Reshaping a minibinder against a DNA lyase

A tyrosine on a loop of the target, DNA-(apurinic or apyrimidinic site) lyase, offered an aromatic surface in a site otherwise rich in arginine. Facing it was a 90-residue minibinder with a strongly acidic stretch.

Target sequence: MPEGHSVHRLAKQFTSVFTGARLAVSSPQGRFAAGAEQLDGATLVSALAHGKQMFLRFDNDRVLRIHLGLYGAWSFGGDATFRGASSIGAPRRVGESEQPSDGGPAAYAGPPDPVGAVRVRLVSDHGWADLRGPTACEVITAAEEKVARAKLGPDPLRPRPDGSAFVTKVMSSITPVGIQLMNQAVIAGIGNIYRAEVLFLQGINPWRPGKQLREDEALGIWADTVRLMRDGVREGRIITTTVEARNGRPKRSAPTYVYKRTGEPCRRCGTAILSAEMAARTVYWCPSCQAD

Starting binder: GKMTEKEARKAAKKAVKEFDKNNPDEYIIYSVKDMADMLEAAMAGEDKKTTKKAVKALYDMQGGGKGEDIEVEEDDDDLVDALVHFALNP

Predicted complex (target, then binder):
Amino acid sequence: MPEGHSVHRLAKQFTSVFTGARLAVSSPQGRFAAGAEQLDGATLVSALAHGKQMFLRFDNDRVLRIHLGLYGAWSFGGDATFRGASSIGAPRRVGESEQPSDGGPAAYAGPPDPVGAVRVRLVSDHGWADLRGPTACEVITAAEEKVARAKLGPDPLRPRPDGSAFVTKVMSSITPVGIQLMNQAVIAGIGNIYRAEVLFLQGINPWRPGKQLREDEALGIWADTVRLMRDGVREGRIITTTVEARNGRPKRSAPTYVYKRTGEPCRRCGTAILSAEMAARTVYWCPSCQAD
Amino acid sequence: GKMTEKEARKAAKKAVKEFDKNNPDEYIIYSVKDMADMLEAAMAGEDKKTTKKAVKALYDMQGGGKGEDIEVEEDDDDLVDALVHFALNP
Repeated sequence: MPEGHSVHRLAKQFTSVFTGARLAVSSPQGRFAAGAEQLDGATLVSALAHGKQMFLRFDNDRVLRIHLGLYGAWSFGGDATFRGASSIGAPRRVGESEQPSDGGPAAYAGPPDPVGAVRVRLVSDHGWADLRGPTACEVITAAEEKVARAKLGPDPLRPRPDGSAFVTKVMSSITPVGIQLMNQAVIAGIGNIYRAEVLFLQGINPWRPGKQLREDEALGIWADTVRLMRDGVREGRIITTTVEARNGRPKRSAPTYVYKRTGEPCRRCGTAILSAEMAARTVYWCPSCQAD
Repeated sequence: GKMTEKEARKAAKKAVKEFDKNNPDEYIIYSVKDMADMLEAAMAGEDKKTTKKAVKALYDMQGGGKGEDIEVEEDDDDLVDALVHFALNP
């Protein structure tokens, strides 16, 4: 499942490529035909990410709500003015970056024939976007968007991110912090990889009850989450290790401190990394660095 | 297919573990072909027609082609859930 850094990259790309454009909207697979009809011919006003969900707002007061889920992805293309990644989401092209490409062919003749099970296709004068495999793809009202977003916790990647609601909520519960960080109502957009890495960097045991967190510890979790997820947006992938912690190894071979490193020596102290099942997910930690 | 969810999950976990053992570099970044190979391994007990149908459904959802130039950044537990989905819903 794409974590929030990927969803924010999607929203940035929609903003760059499609905001202000009138869109032809269709459902090549047919499952979204009624929804596509509601959007067809409307102008995209804005794109917003909140956690793992994206909201595309149109000038007819309709909102396209997308949740990619486990295997959802967007593909993009366009004429010579197109600047962006060719795919974002669960699948993406190898070696892609957030850096704009030089654009598509000068002799652009519109979008190619749809490939695969395309739920929704968006087409402007200059480009196209195809969605496959979403968990949610629906047209909602602005009022319904407000309700949906109110169920989500604060998103670390919002402009001027404010962790105060997260700090209050996480410290109010006896639920282990490792469980709380996976709850999108507590903090939006973090997944299993960022959970493991942030708790390691803060030296906090995943089973620590939230009520036993000090305020400075909860603030530290928030601050490191903001920093790491911003790095993930910039890099286009999750890399949490510093140059120093990699000890001369490339980012590709040493991207994480603890995630998927069971039995490996901790990059900070050399203690073997542990893993266990926590609420149906595998959690990874250093028992020495993250004591108690 | 004939697989139960429990059988598919066990087989998918095994396939992911074996793949990661044999391919340690960028083990949080998978190609769609890597996912297809893991799905085939998880479905080794199924007939070839069912397996081919599931692999086609995976490619249809992930980009419509067998491109090694498409990669997936995926938590292993989420990868297992995705493989189980395709194994049970070819």

All structures and outcomes here were computed, and none was checked by experiment. Each step made one or more swaps in the incumbent, the best binder so far.

Step 1. With Glu26Ile + Asp76Glu + His85Lys, the binder was predicted to rank below the incumbent. In helix 4, Glu76 lost the aspartate's salt bridge and packing with target Lys260, while Lys85 kept a hydrogen bond to target Tyr71 but no longer lay against it. Position 26 had no lasting contact either way. Either loss could have mattered.

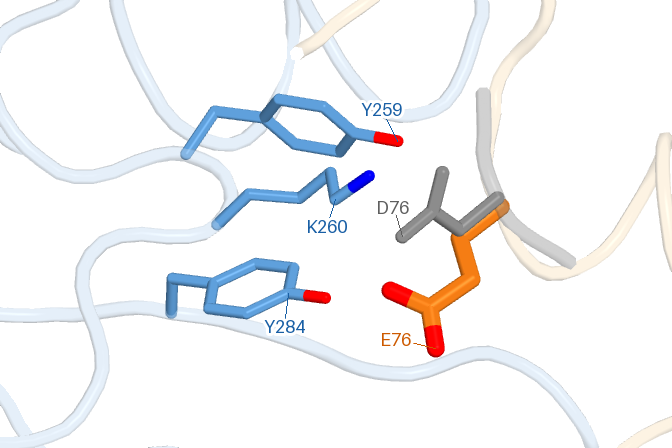
Asp76Glu beside target Tyr259, Lys260 and Tyr284, with the old side chain gray, the new one orange and target residues blue. Here and below, any dashes link polar atoms that lie close in one sampled model; the discussion ignores those that don't recur across predictions.

Step 2. The computed outcome of Asp25Phe + Glu26Arg + Asp78Thr was a large loss of binding. No reliable complex emerged. Loop positions 25 and 26 had made little or no contact, whereas Asp78 in helix 4 had engaged the target's Arg281, Leu70 and Met1 backbone, making its removal a plausible cause.

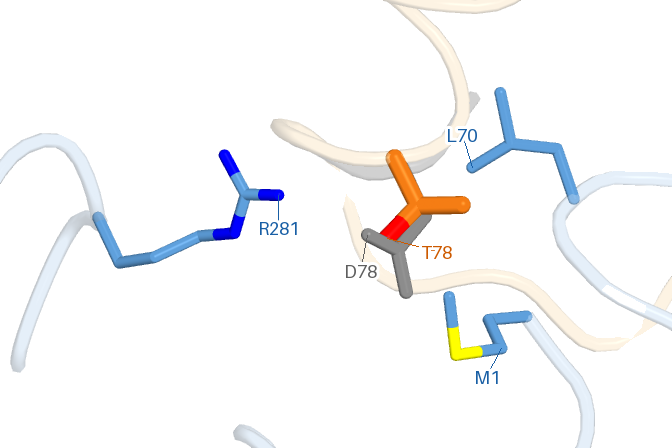
Asp78Thr with target Met1, Leu70 and Arg281.

Step 3. Computed against the incumbent, Phe86Ile came out negative for binding. The phenylalanine in helix 4 had rested against target Tyr71, and isoleucine made no lasting contact. The shorter, branched side chain probably lacked the ring's reach and flat face.

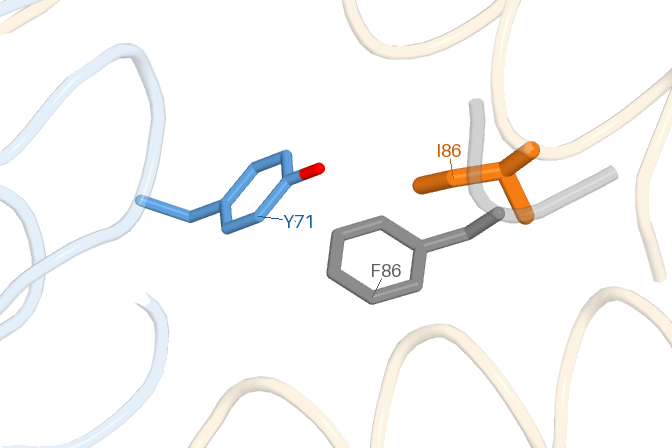
Phe86Ile beside target Tyr71.

Step 4. With Glu71Leu + Glu74Leu + Asp78Gln, predicted binding fell far below the incumbent's. The variant could not be placed reliably. Binder Glu71 had paired with target Arg92 and Arg237, Asp78 with target Arg281, and Glu74 had hydrogen-bonded to the target's Met1 backbone. Stripping so much negative charge probably suited this basic site poorly.

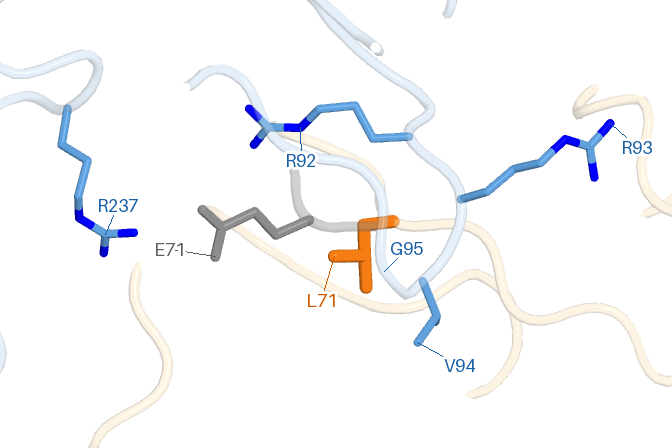
Glu71Leu near target Arg92, Val94 and Arg237.

Step 5. The modelled outcome of Ile28Thr + Gln62Met + Ile70Pro was a gain in binding, and all three swaps were carried forward. Thr28 still touched target Ile193 and Tyr259. In helix 3, Met62 traded a hydrogen bond to the backbone of target Tyr71 for packing against that residue. Pro70 added target Arg93 to its contacts with Pro91 and Arg92. Nonpolar packing or a stiffer loop may have helped, but no swap was tested alone.

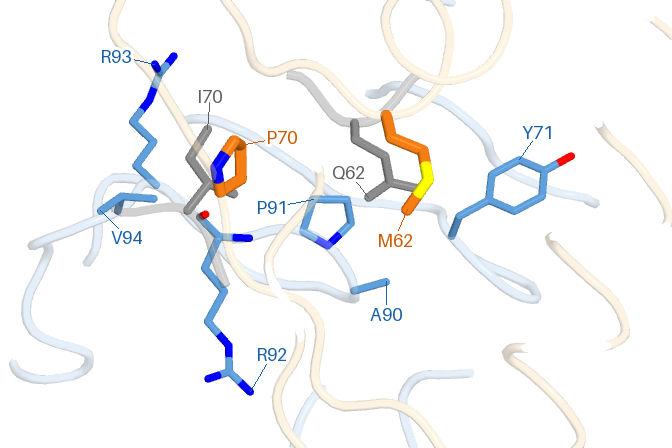
Ile70Pro and Gln62Met with target Tyr71, Pro91, Arg92 and Arg93.

Step 6. Set against the incumbent, Asp20Pro was computed to be strongly negative for binding. Asp20 had formed a salt bridge with target Lys260, and the variant had no dependable binding mode. Proline removed that charge and may also have distorted helix 1.

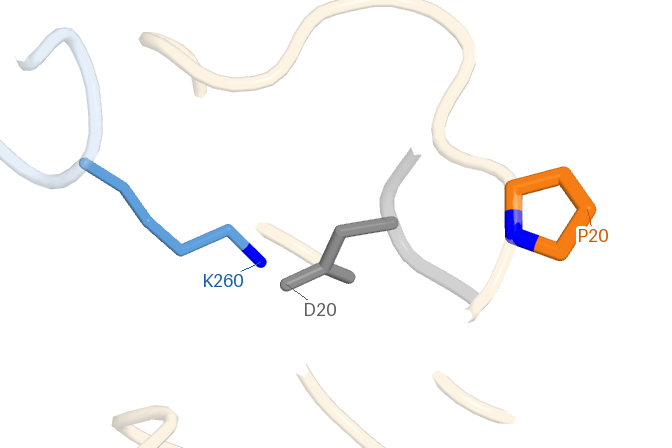
Asp20Pro near target Lys260, with the variant laid onto the earlier design's pose.

Step 7. With Asp75Ser, the binder was expected to rank far below the incumbent. This loop aspartate had hydrogen-bonded to target Asn192 and Tyr259 and paired with target Arg281. Serine, short and neutral, probably could not sustain that network, and the binder's placement became uncertain.

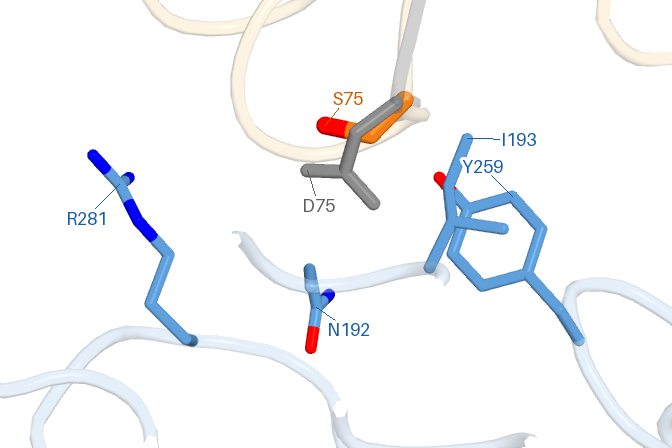
Asp75Ser among target Asn192, Tyr259 and Arg281.

Step 8. The predicted outcome of Asp25Tyr was a large loss of binding. Asp25, in a loop, had merely leaned on target Ser253, yet the variant yielded no trustworthy complex. That contact did not explain so large an effect.

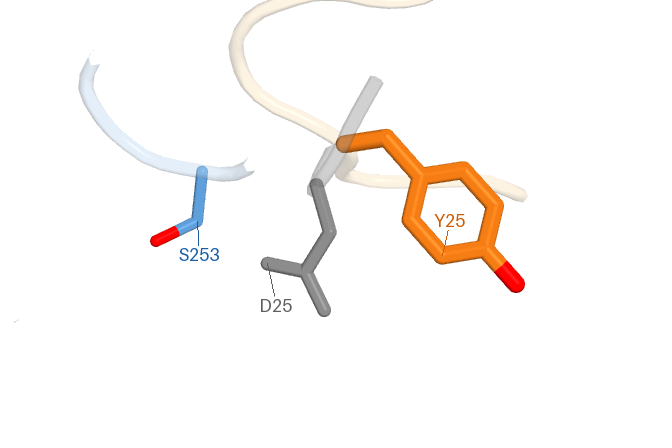
Asp25Tyr beside target Ser253, with the variant superimposed on the earlier design's pose.

Step 9. In the computed comparison, Pro70Ser + Asp75Glu + Ala82Gly was strongly negative for binding. No clear docking emerged. Glutamate kept the charge at position 75 but may have been too long for its hydrogen bonds. The other swaps removed side chains lying against the target's Pro91 loop and Leu70, and may have loosened the backbone.

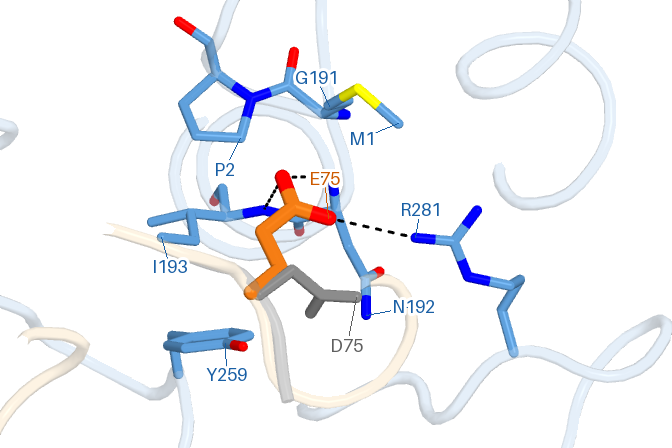
Asp75Glu with target Asn192, Tyr259 and Arg281.

Step 10. With Asp75Phe, the design ranked far below the incumbent in predicted binding. Its position on the target was unresolved. A bulky nonpolar ring could supply neither the hydrogen bonds nor the salt bridge, which, together with step 7, suggested a need for the carboxylate.

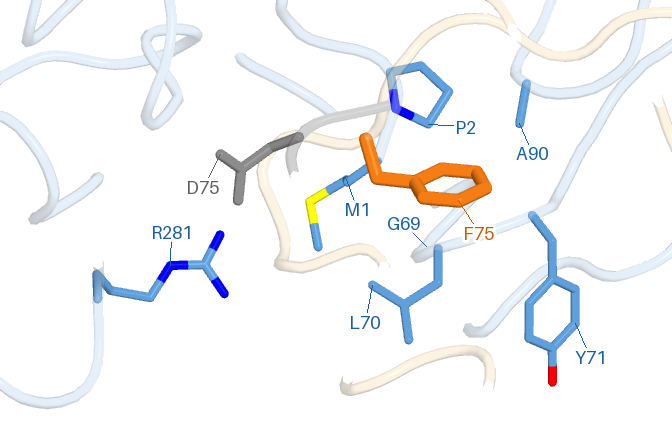
Asp75Phe near target Met1, Leu70 and Arg281, with the variant overlaid on the earlier design's pose.

Step 11. The expected outcome of Gly63Asp was a loss of binding. Both residues only grazed target Arg132, so the new acid earned no salt bridge. Binder Pro70 lost contact with target Arg93, while binder Glu71 gained one with target Val94. The loop may have needed glycine's flexibility.

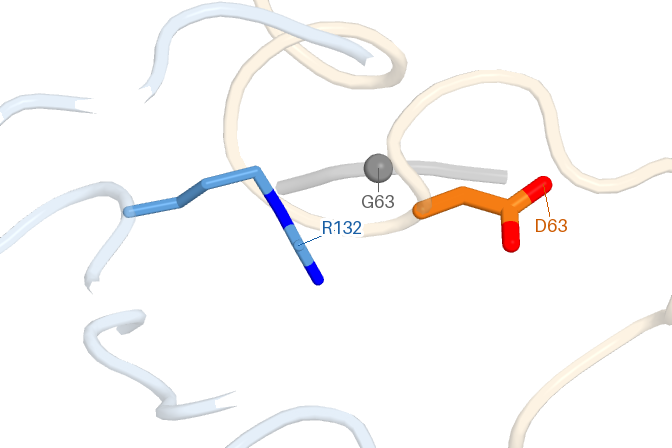
Gly63Asp beside target Arg132.

Step 12. Modelled against the incumbent, Asp60Arg + Glu71Asp + Glu73Leu was strongly negative for binding. Arg60 kept its backbone hydrogen bond to target Ala117. Asp71 formed salt bridges with target Arg92 and Arg237 instead of Arg252, but lost the backbone pairing with Arg92. Leu73 touched target Leu70, giving up hydrogen bonds to target His5 and Ile238. These loop changes apparently outweighed new salt bridges from binder Glu26.

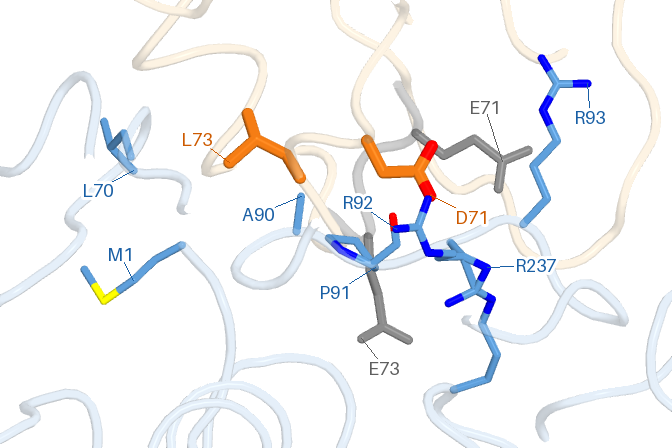
Glu71Asp and Glu73Leu with target Leu70, Arg92 and Arg237.

Step 13. With Asp69Tyr + Val72Thr + Asp78Val, the binder was predicted to fall far behind the incumbent. No credible complex was found. Asp69 had made only glancing contact, and Val72 had sat against target Ala90 and Pro91. Losing Asp78's salt bridge to target Arg281 was again a suspect, though never isolated.

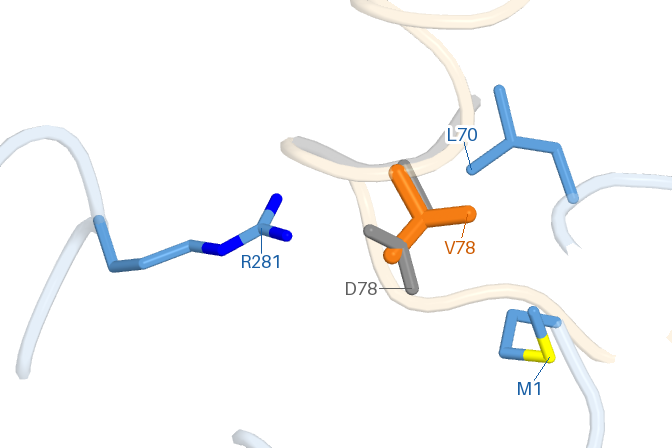
Asp78Val near target Met1, Leu70 and Arg281.

Step 14. The computed outcome of Glu74Ile was a gain in binding, making this design the incumbent. The loop glutamate's hydrogen bond to the target's Met1 backbone disappeared, and isoleucine only brushed target Met1, Leu70 and Tyr259. The contacts did not explain the gain; reduced repulsion among neighbouring binder acids was one possibility.

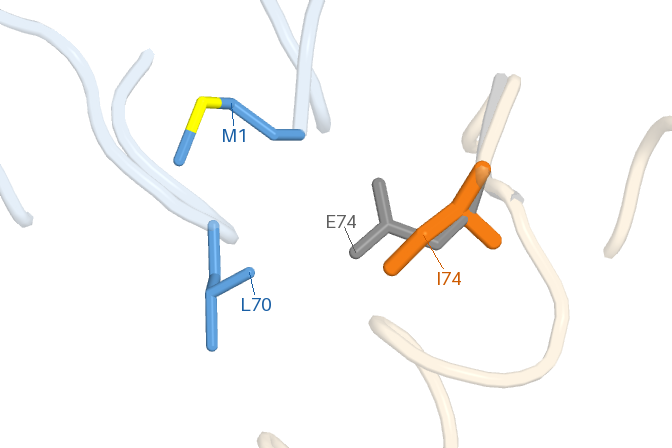
Glu74Ile beside target Met1 and Leu70.

Step 15. Computed against the incumbent, Thr28Tyr + Glu73Thr + Asp76Tyr was about flat for binding and was not kept. Tyr28 lost a hydrogen bond to target Arg237 but spread across target Ile193, Ile238, Pro255 and Tyr259. Thr73 surrendered the glutamate's polar contacts, and Tyr76 still touched target Lys260 without a salt bridge. Gains and losses may have cancelled.

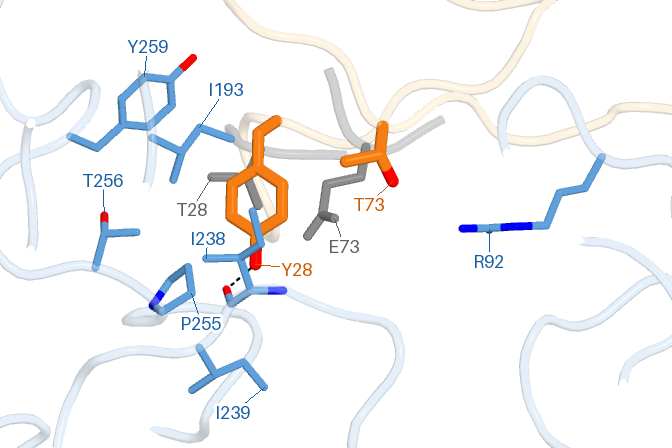
Thr28Tyr and Glu73Thr with target Arg92, Ile193, Ile238, Pro255 and Tyr259.

Step 16. With Gly45Lys + Lys48Glu + Met61Glu, the binder was predicted to rank above the incumbent, and replaced it. Positions 45 and 48 had no lasting target contact before or after. In helix 3, Glu61 stayed against target Tyr71 but left target Gly133. Among other shifts, binder Glu73 gained a backbone hydrogen bond with target Ala90. The swapped residues' own contacts offered no clear explanation.

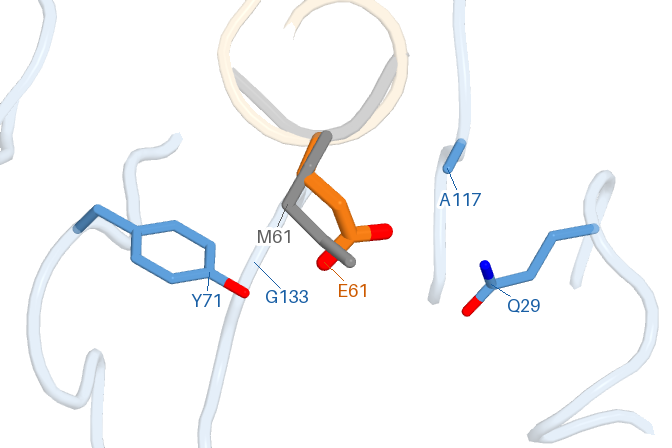
Met61Glu near target Tyr71, Ala117 and Gly133.

The best design combined Ile28Thr + Gly45Lys + Lys48Glu + Met61Glu + Gln62Met + Ile70Pro + Glu74Ile. It was predicted to bind far better than the start, with a confidently modelled interface.

Final binder: GKMTEKEARKAAKKAVKEFDKNNPDEYTIYSVKDMADMLEAAMAKEDEKTTKKAVKALYDEMGGGKGEDPEVEIDDDDLVDALVHFALNP

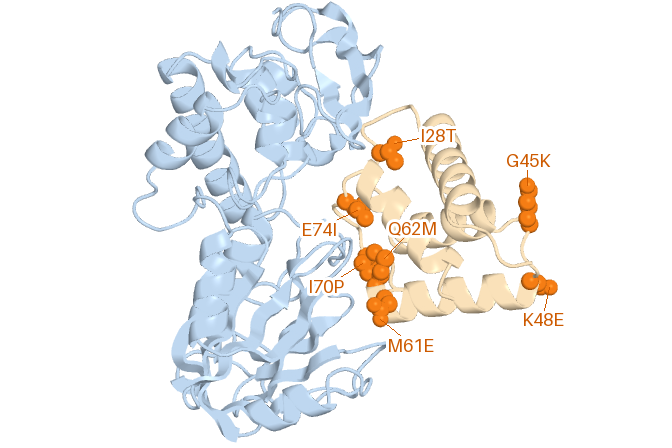
The final complex, with the target pale blue, the binder pale orange and side chains that differ from the start as orange spheres.

The predictions favored precisely placed acids against this target. The clearest case was binder Asp75, facing target Asn192, Tyr259 and Arg281. Combined swaps gave less direct support to binder Asp78 near target Arg281, and to binder Glu71 and Glu73 along the target's Arg92 loop. Around target Tyr71 and Pro91, the predictions favored nonpolar packing, from an aromatic ring at binder position 86 and possibly from Met62 and Pro70. Position 74 did better with isoleucine than with glutamate. The changes to avoid, by these predictions, were replacing Asp75, removing several interface acids without compensating contacts, and putting proline at binder position 20, tyrosine at 25 or aspartate at 63.